# Mutating a minibinder against a Streptomyces oxygenase

The binder covers a surface of helices, strands and adjoining loops on a 2OG-Fe(II) oxygenase family protein from Streptomyces. This 93-residue minibinder lays its first helix and its last strand against that surface. All structures and effects on binding here come from computation, not experiment.

Target sequence: MWPPQEPGLRAATRRYQDAFVNVARRVLGLYARVLGVPADTFPLGDDVCTTTVVNNYPKWPHDGASDDEKLLLLEHADSSALTVLHQEGDYAGLQGRRPDGTWTSVTIRHDALQVFTGTLLTNWTDGRLRPGRHRVVAGGTVTRRSSAVFVHPGLDTVVAPLPASADPDGSDFEPVSVWERASGNVEEYLRVFGRPEQLAAWRENRSYVAEVTA

Starting binder: MVFEFLEYIFKALDYFEERGYVLLQNGNDFDDDTLTLRFAKEDEDGDLYEYIFKIFISKDKDGNIKFKVIDLKKPIKLKKPFYFYKIIFFFFP

The predicted pose of the binder on its target:
């Protein structure tokens, strides 16, 4: 018997997020193997926390656009554990930063997803995994679209650097509250991309949500 | 199908972009099967206005995506200059 698919945007969003979380779980297991630790060292849990964005970059102005118009999204690293990205079309404006500081374009494949390490994972691995720095530059004649799922463990998780050690000099990485990281990520997005009233409303509401999830 | 979510979103975005609307980065949201989209658009005089649409999205029995505007906030004139070149659509969990 074929179960009916739940129609509508809400159900489609949940299916999308669940699929991307499953990719994130697999990639975290691979990083655990690379680091020589058990495959379940970086658990996301059943209460995994996600934020989904859809990026819509309008068609570029004609040739001769200003330099400011050429950088659509400045260089940054995500604050997630992992970010799983899907890109549409033939757009090649997404660039990743190499260890030598140079930039490389991320090739678009409709049958592939791109994964960036976030700063939470850097904390979790005690600096052994560097965050994947990236930017978006102008480079086409059509509207460009991408979507990303930012993935964190559940909000009540405290992520401690691995291994937990009694190093006399200590680690440069302190334990991280996922709630604080996730709420800081939302605040940073609203500060950079939001309207002032959205940011103010978020700040007023933030301590209430923290009490409910704590 | 895992990418059905994007099909809903992109169909709505295409509809408005074809009509001269440019998506703004904040104030976009969804709740159940409704999508709130915030746009800017120039009128015939070159004045720039903010539009906030609330849109119900569904599929009909043939699998075709349908949507209709169920609410539209009163458009607000935007101050100039206003730059659109770094526009990101947000969903929050």
């Amino acid at each position: 018997m074929w179960p009916p698919q739940e129609p509508g945007l809400r159900a489609a969003t949940r299916r999308y997020q669940d699929a991307f979380v499953n990719v994130a779980r697999r990639v975290l297991g691979l990083y655990a193997r690379v680091l020589g630790v058990p495959a379940d060292t970086f658990p996301l849990g059943d209460d995994v926390c996600t934020t989904t964005v859809v990026n819509n970059y309008p068609k570029w102005p004609h040739d001769g656009a200003s330099d400011d118009e050429k950088l659509l999204l400045l260089e940054h690293a995500d604050s997630s554990a992992l970010t799983v990205l899907h890109q549409e079309g033939d757009y090649a404006g997404l660039q990743g930063r190499r260890p030598d500081g140079t930039w490389t374009s991320v090739t678009i494949r409709h049958d592939a997803l791109q994964v960036f390490t976030g700063t939470l994972l850097t904390n979790w691995t005690d600096g052994r995994l560097r965050p994947g720095r990236h930017r978006v530059v102008a480079g086409g004649t059509v509207t460009r679209r991408s979507s990303a799922v930012f993935v964190h463990p559940g909000l009540d998780t405290v992520v401690a650097p691995l291994p937990a050690s009694a190093d006399p000099d200590g680690s440069d990485f302190e334990p991280v509250s996922v709630w604080e990281r996730a709420s800081g990520n939302v605040e940073e997005y609203l500060r950079v991309f939001g309207r002032p009233e959205q940011l103010a409303a978020w700040r007023e509401n933030r301590s209430y949500v923290a009490e409910v999830t704590a | 199908m895992v990418f059905e979510f994007l099909e809903y979103i992109f169909k709505a975005l295409d509809y408005f972009e074809e009509r001269g609307y440019v998506l703004l980065q904040n104030g976009n949201d969804f709740d159940d099967d409704t999508l709130t989209l915030r746009f800017a658009k120039e009128d015939e005089d070159g004045d720039l206005y903010e539009y906030i649409f609330k849109i119900f999205i569904s599929k009909d029995k043939d699998g075709n995506i349908k949507f209709k505007v169920i609410d539209l906030k009163k458009p607000i004139k935007l101050k100039k200059p206003f730059y659109f070149y770094k526009i990101i659509f947000f969903f929050f969990p």

Each variant mutates the current lead, initially the starting binder, and is compared with it.

## 1. F10L

Binder F10, in the first helix, packs against target V54, E88 and R145. Which is predicted to bind more tightly, F10L or the current lead?

Prediction: The lead. Leucine keeps target E88 and R145 but loses V54, suggesting that the larger ring fills this space better.

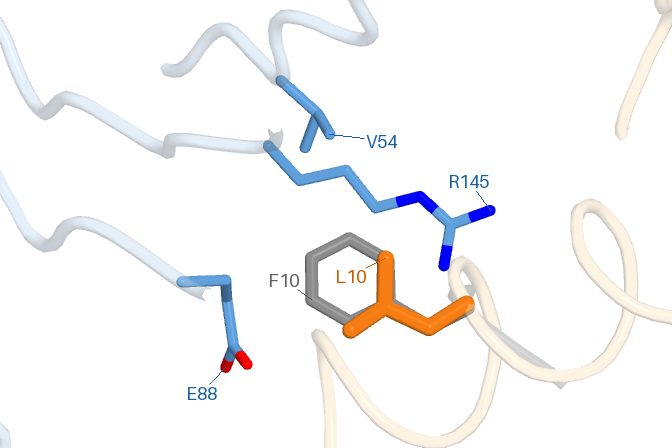
F10L beside target V54, E88 and R145, with the old side chain gray, the new one orange and target residues blue. In every panel, a dashed line is a polar contact in that particular model; only those that persist from model to model count as bonds in the text.

## 2. E50K

Binder E50, in the third strand, has no stable target contact. Does E50K bind more tightly or more loosely than the lead?

Prediction: About equally. Lysine also finds no lasting partner, which probably explains why reversing the charge matters little.

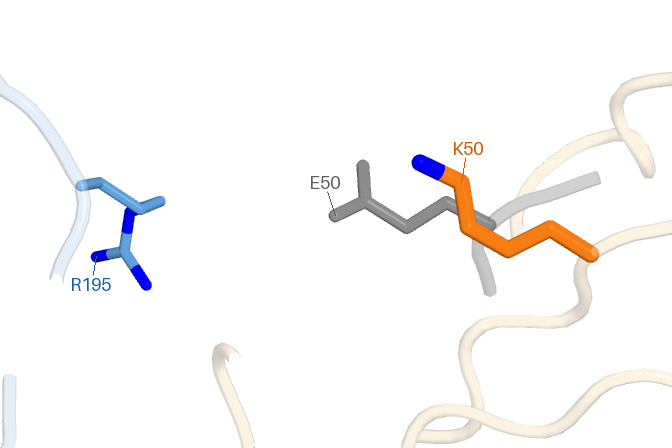
E50K with target R195.

## 3. L23F

Binder loop residue L23 rests against target N56. Tighter or looser binding after L23F?

Prediction: Neither, really. The ring only grazes target N56, so its extra bulk appears to go unused.

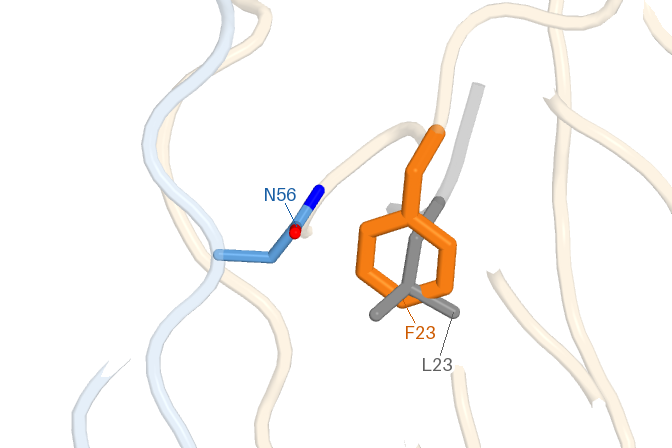
L23F with target N56.

## 4. Q25W

Binder Q25, in the same loop, lies against target F193. Which should bind more tightly, Q25W or the lead?

Prediction: They look equivalent. Tryptophan reaches target V192 as well as F193, but the broader contact brings no clear benefit.

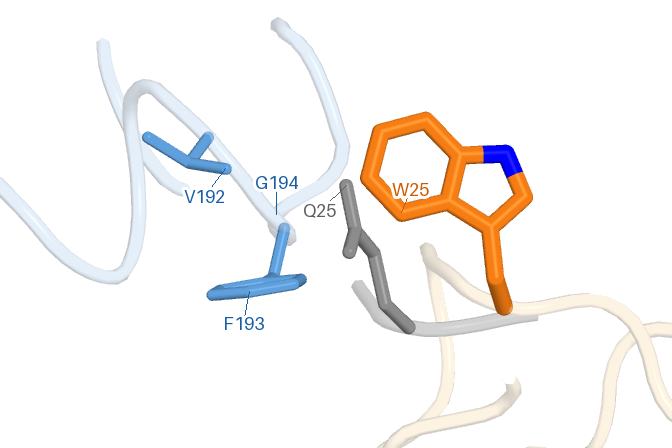
Q25W with target V192, F193 and G194.

## 5. F30E

Binder loop residue F30 packs against target L9 and T13. Does F30E tighten or loosen binding?

Prediction: It tightens binding, and this variant becomes the lead. Glutamate merely brushes target R10, but the binder shifts. Binder Q25 meets target Y189, binder F84 meets target F193, and binder Y85 pairs backbones with target N56. The gain plausibly comes from this repositioning.

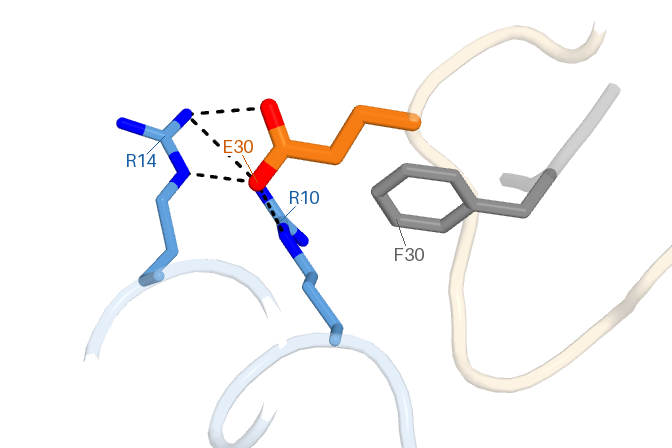
F30E with target R10 and R14, the old binder laid onto the new pose.

## 6. L13I/F84L

Binder L13, in the first helix, contacts target N56, while loop residue F84 contacts target F193. Tighter or looser after L13I/F84L?

Prediction: About the same. Isoleucine only skims target N56 and R145, and leucine keeps F193. New contacts from binder L6 and F10 to target S147 and V54, respectively, may compensate.

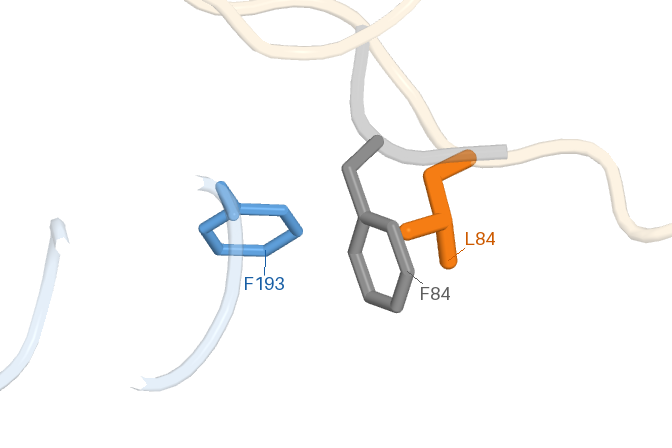
F84L with target F193.

## 7. F5L

Binder F5, in the first helix, nestles among target L9, A12, T13, Y16, T52 and V54. Which is expected to bind more tightly, F5L or the lead?

Prediction: Neither. Leucine retains only target A12, T13 and Y16. The binder shifts, with K86 replacing Y85 opposite target N56 and binder I88 pairing with target V54. These backbone hydrogen bonds may offset the lost packing.

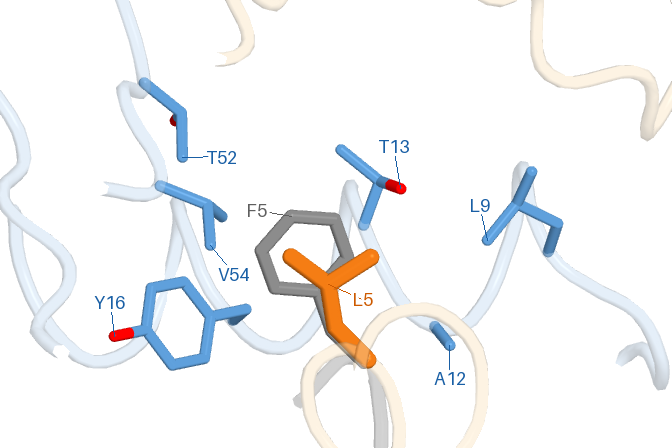
F5L with target L9, A12, T13, Y16, T52 and V54.

## 8. G27V

Binder G27, in the first strand, makes only slight contact with target Q198. Does G27V bind more tightly or more loosely?

Prediction: More tightly, so it takes over as lead. Valine packs against target L190, F193 and G194, and its backbone hydrogen-bonds to Q198. Binder I88 also reaches target F193. A small nonpolar side chain seems to cover a hydrophobic patch that glycine cannot.

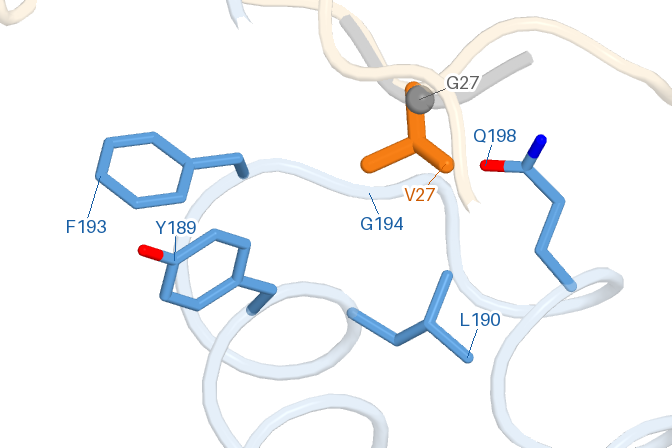
G27V with target Y189, L190, F193, G194 and Q198.

## 9. R38K

Binder R38, in the second strand, grazes target F193. Tighter or looser after R38K?

Prediction: Little changes. Lysine hydrogen-bonds to the backbone of target F193, but losses elsewhere, including binder N26's hydrogen bond to target R195, may cancel the gain.

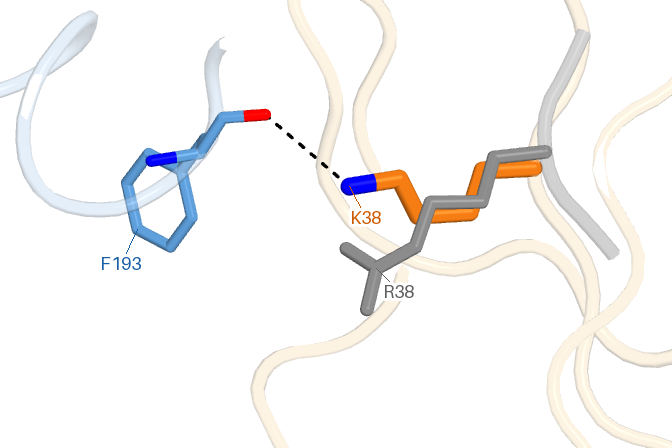
R38K with target F193.

## 10. N28F

Binder N28, in the first strand, brushes target Q198. Which should bind more tightly, N28F or the lead?

Prediction: The lead. Phenylalanine gains packing against target L9, so the contacts do not explain the decline.

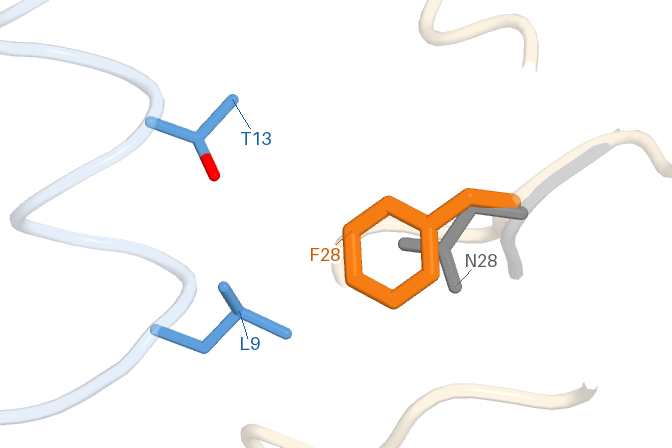
N28F with target L9 and T13.

## 11. F84K

Binder loop residue F84 rests on target F193. Does F84K tighten or loosen binding?

Prediction: It binds about as well. Lysine holds no stable target contact, suggesting that this lead depends little on the ring.

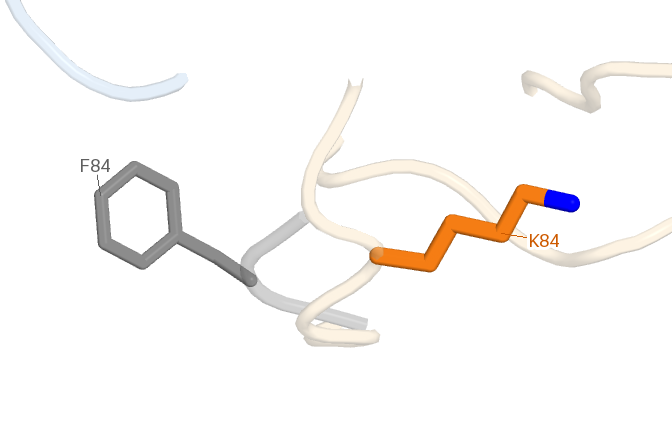
F84K, the old binder laid onto the new pose, with no target residue close enough to draw.

## 12. N26Y/K86R

Binder N26, in the first strand, hydrogen-bonds to target R195. Binder K86, in the last strand, packs against target V53. Tighter or looser after N26Y/K86R?

Prediction: Tighter, and both mutations carry forward. Arginine spans target V53 and N55, while tyrosine lightly touches F193, R195 and Q198. Binder D31 gains a salt bridge to target R10, although binder V27 loses its packing and binder D29 its bridge to target R195. The new contacts may outweigh these losses, but neither mutation can be credited alone.

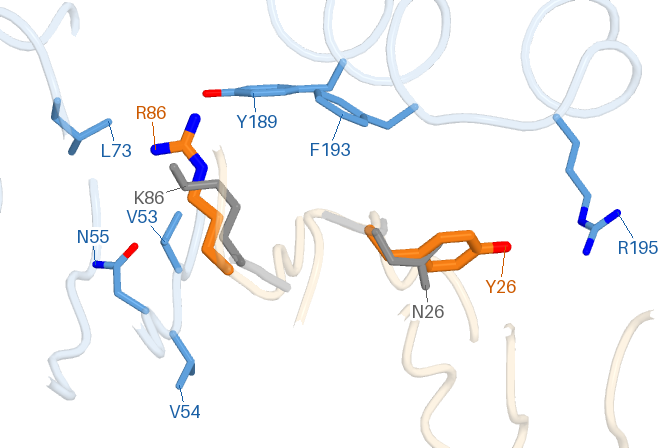
N26Y/K86R with target V53, N55, Y189, F193 and R195.

## 13. I88K

Binder I88, in the last strand, packs against target Y189. Which is predicted to bind more tightly, I88K or the lead?

Prediction: The lead, by a wide margin. Lysine only grazes target E188, the binder moves, and the salt bridge from binder D31 to target R10 disappears. A new bridge from binder E30 to target R14 does not make up for it. The spot beside target Y189 probably needs a nonpolar side chain.

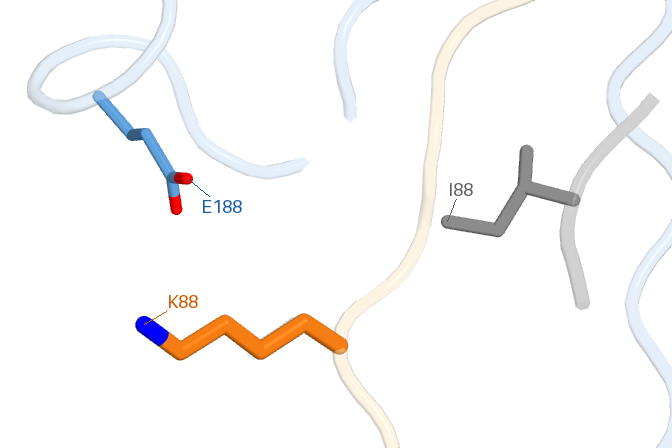
I88K with target E188, the old binder laid onto the new pose.

## 14. D33R/F90D

Binder loop residue D33 touches target G8 and hydrogen-bonds to the backbone of L9 and R10. Binder F90, in the last strand, packs against target T51, V186 and Y189. Does D33R/F90D bind more tightly or more loosely?

Prediction: Far more loosely. Arginine just reaches target Q5, while the new aspartate hydrogen-bonds to target Q17 in place of the ring's packing. Binder D32 takes over the bonds to the target backbone. Lost hydrophobic contact is a plausible cause, but either mutation could be responsible.

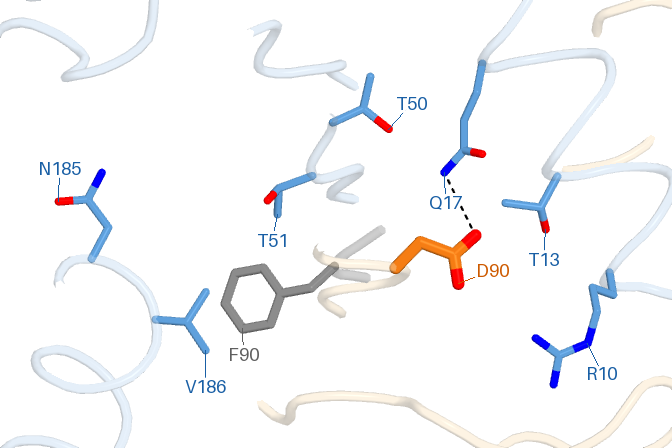
F90D with target Q17, T50, T51 and V186.

## 15. R86E

Binder R86, in the last strand, lies across target V53 and N55. Tighter or looser after R86E?

Prediction: Much looser. Glutamate hardly reaches either residue, and the binder shifts, losing contacts with target R10, H86 and F193. Lysine and arginine both pack here, so length, positive charge or both may matter.

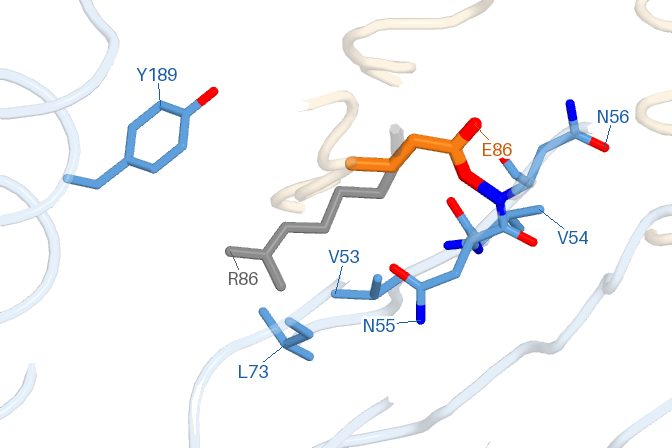
R86E with target V53, N55 and Y189.

## 16. F10L/V27T

Binder F10, in the first helix, contacts target V54, E88 and R145, while V27, in the first strand, now has no stable contact. Which should bind more tightly, F10L/V27T or the lead?

Prediction: The lead, by far. The variant has no reliably modelled placement, so its contacts cannot be interpreted. F10L alone is unfavorable in variant 1, but the share due to V27T is unknown.

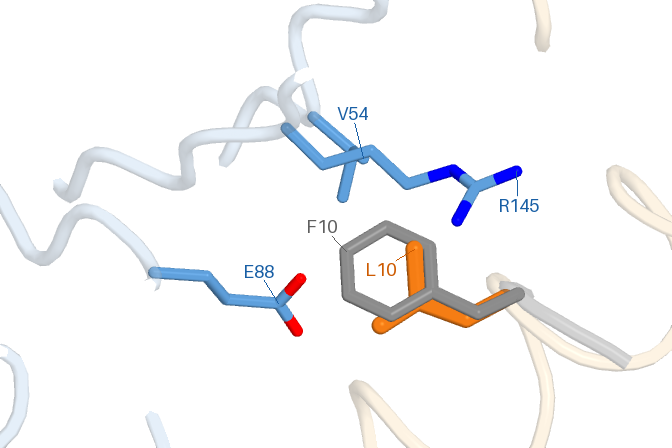
F10L with target V54, E88 and R145.

## 17. L78I

Binder loop residue L78 makes no lasting target contact. Does L78I tighten or loosen binding?

Prediction: Neither. Isoleucine also stays clear of the target, as might be expected for a conservative swap outside the interface.

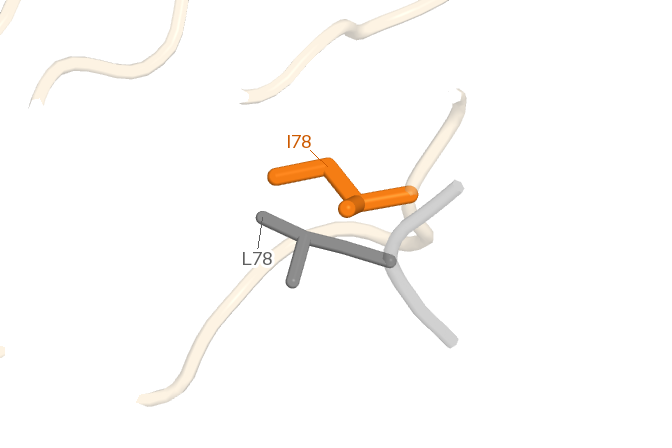
L78I, with no target residue close enough to draw.

## The resulting design

The best design is variant 12, carrying N26Y/G27V/F30E/K86R. It is predicted to bind far better than the starting binder, with a confidently modelled interface.

Final binder: MVFEFLEYIFKALDYFEERGYVLLQYVNDEDDDTLTLRFAKEDEDGDLYEYIFKIFISKDKDGNIKFKVIDLKKPIKLKKPFYFYRIIFFFFP

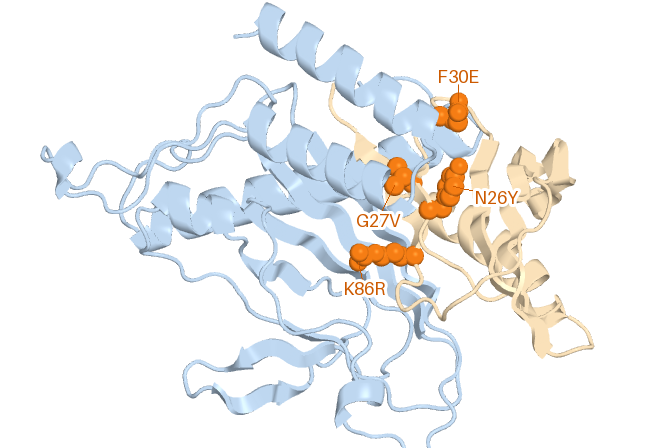
The final complex, with the target pale blue, the binder pale orange and side chains that differ from the start as orange spheres.

## What this target wants

The predictions favor a binder strand paired through its backbone with target T50, T52, V54 and N56. Along it, they favor a long, positive side chain at binder 86 and a nonpolar one at 88, against target Y189. Aromatic F90 adds packing, though its role is not isolated.

On the binder's helix, they favor phenylalanine over leucine at 10, while 5 tolerates either. Binder E4 forms a modelled salt bridge with target R15, as do binder D14 and E17 with target R145, but none is tested by mutation.

Glutamate is favored over phenylalanine at binder 30, and valine over glycine at 27, although neither keeps a firm contact in the final model. Binder 50, 78 and 84 tolerate the changes tried.

The predictions argue against glutamate at binder 86, lysine at 88, phenylalanine at 28 and the D33R/F90D and F10L/V27T pairs. Extra aromatic bulk at 23 or 25 brings no predicted gain.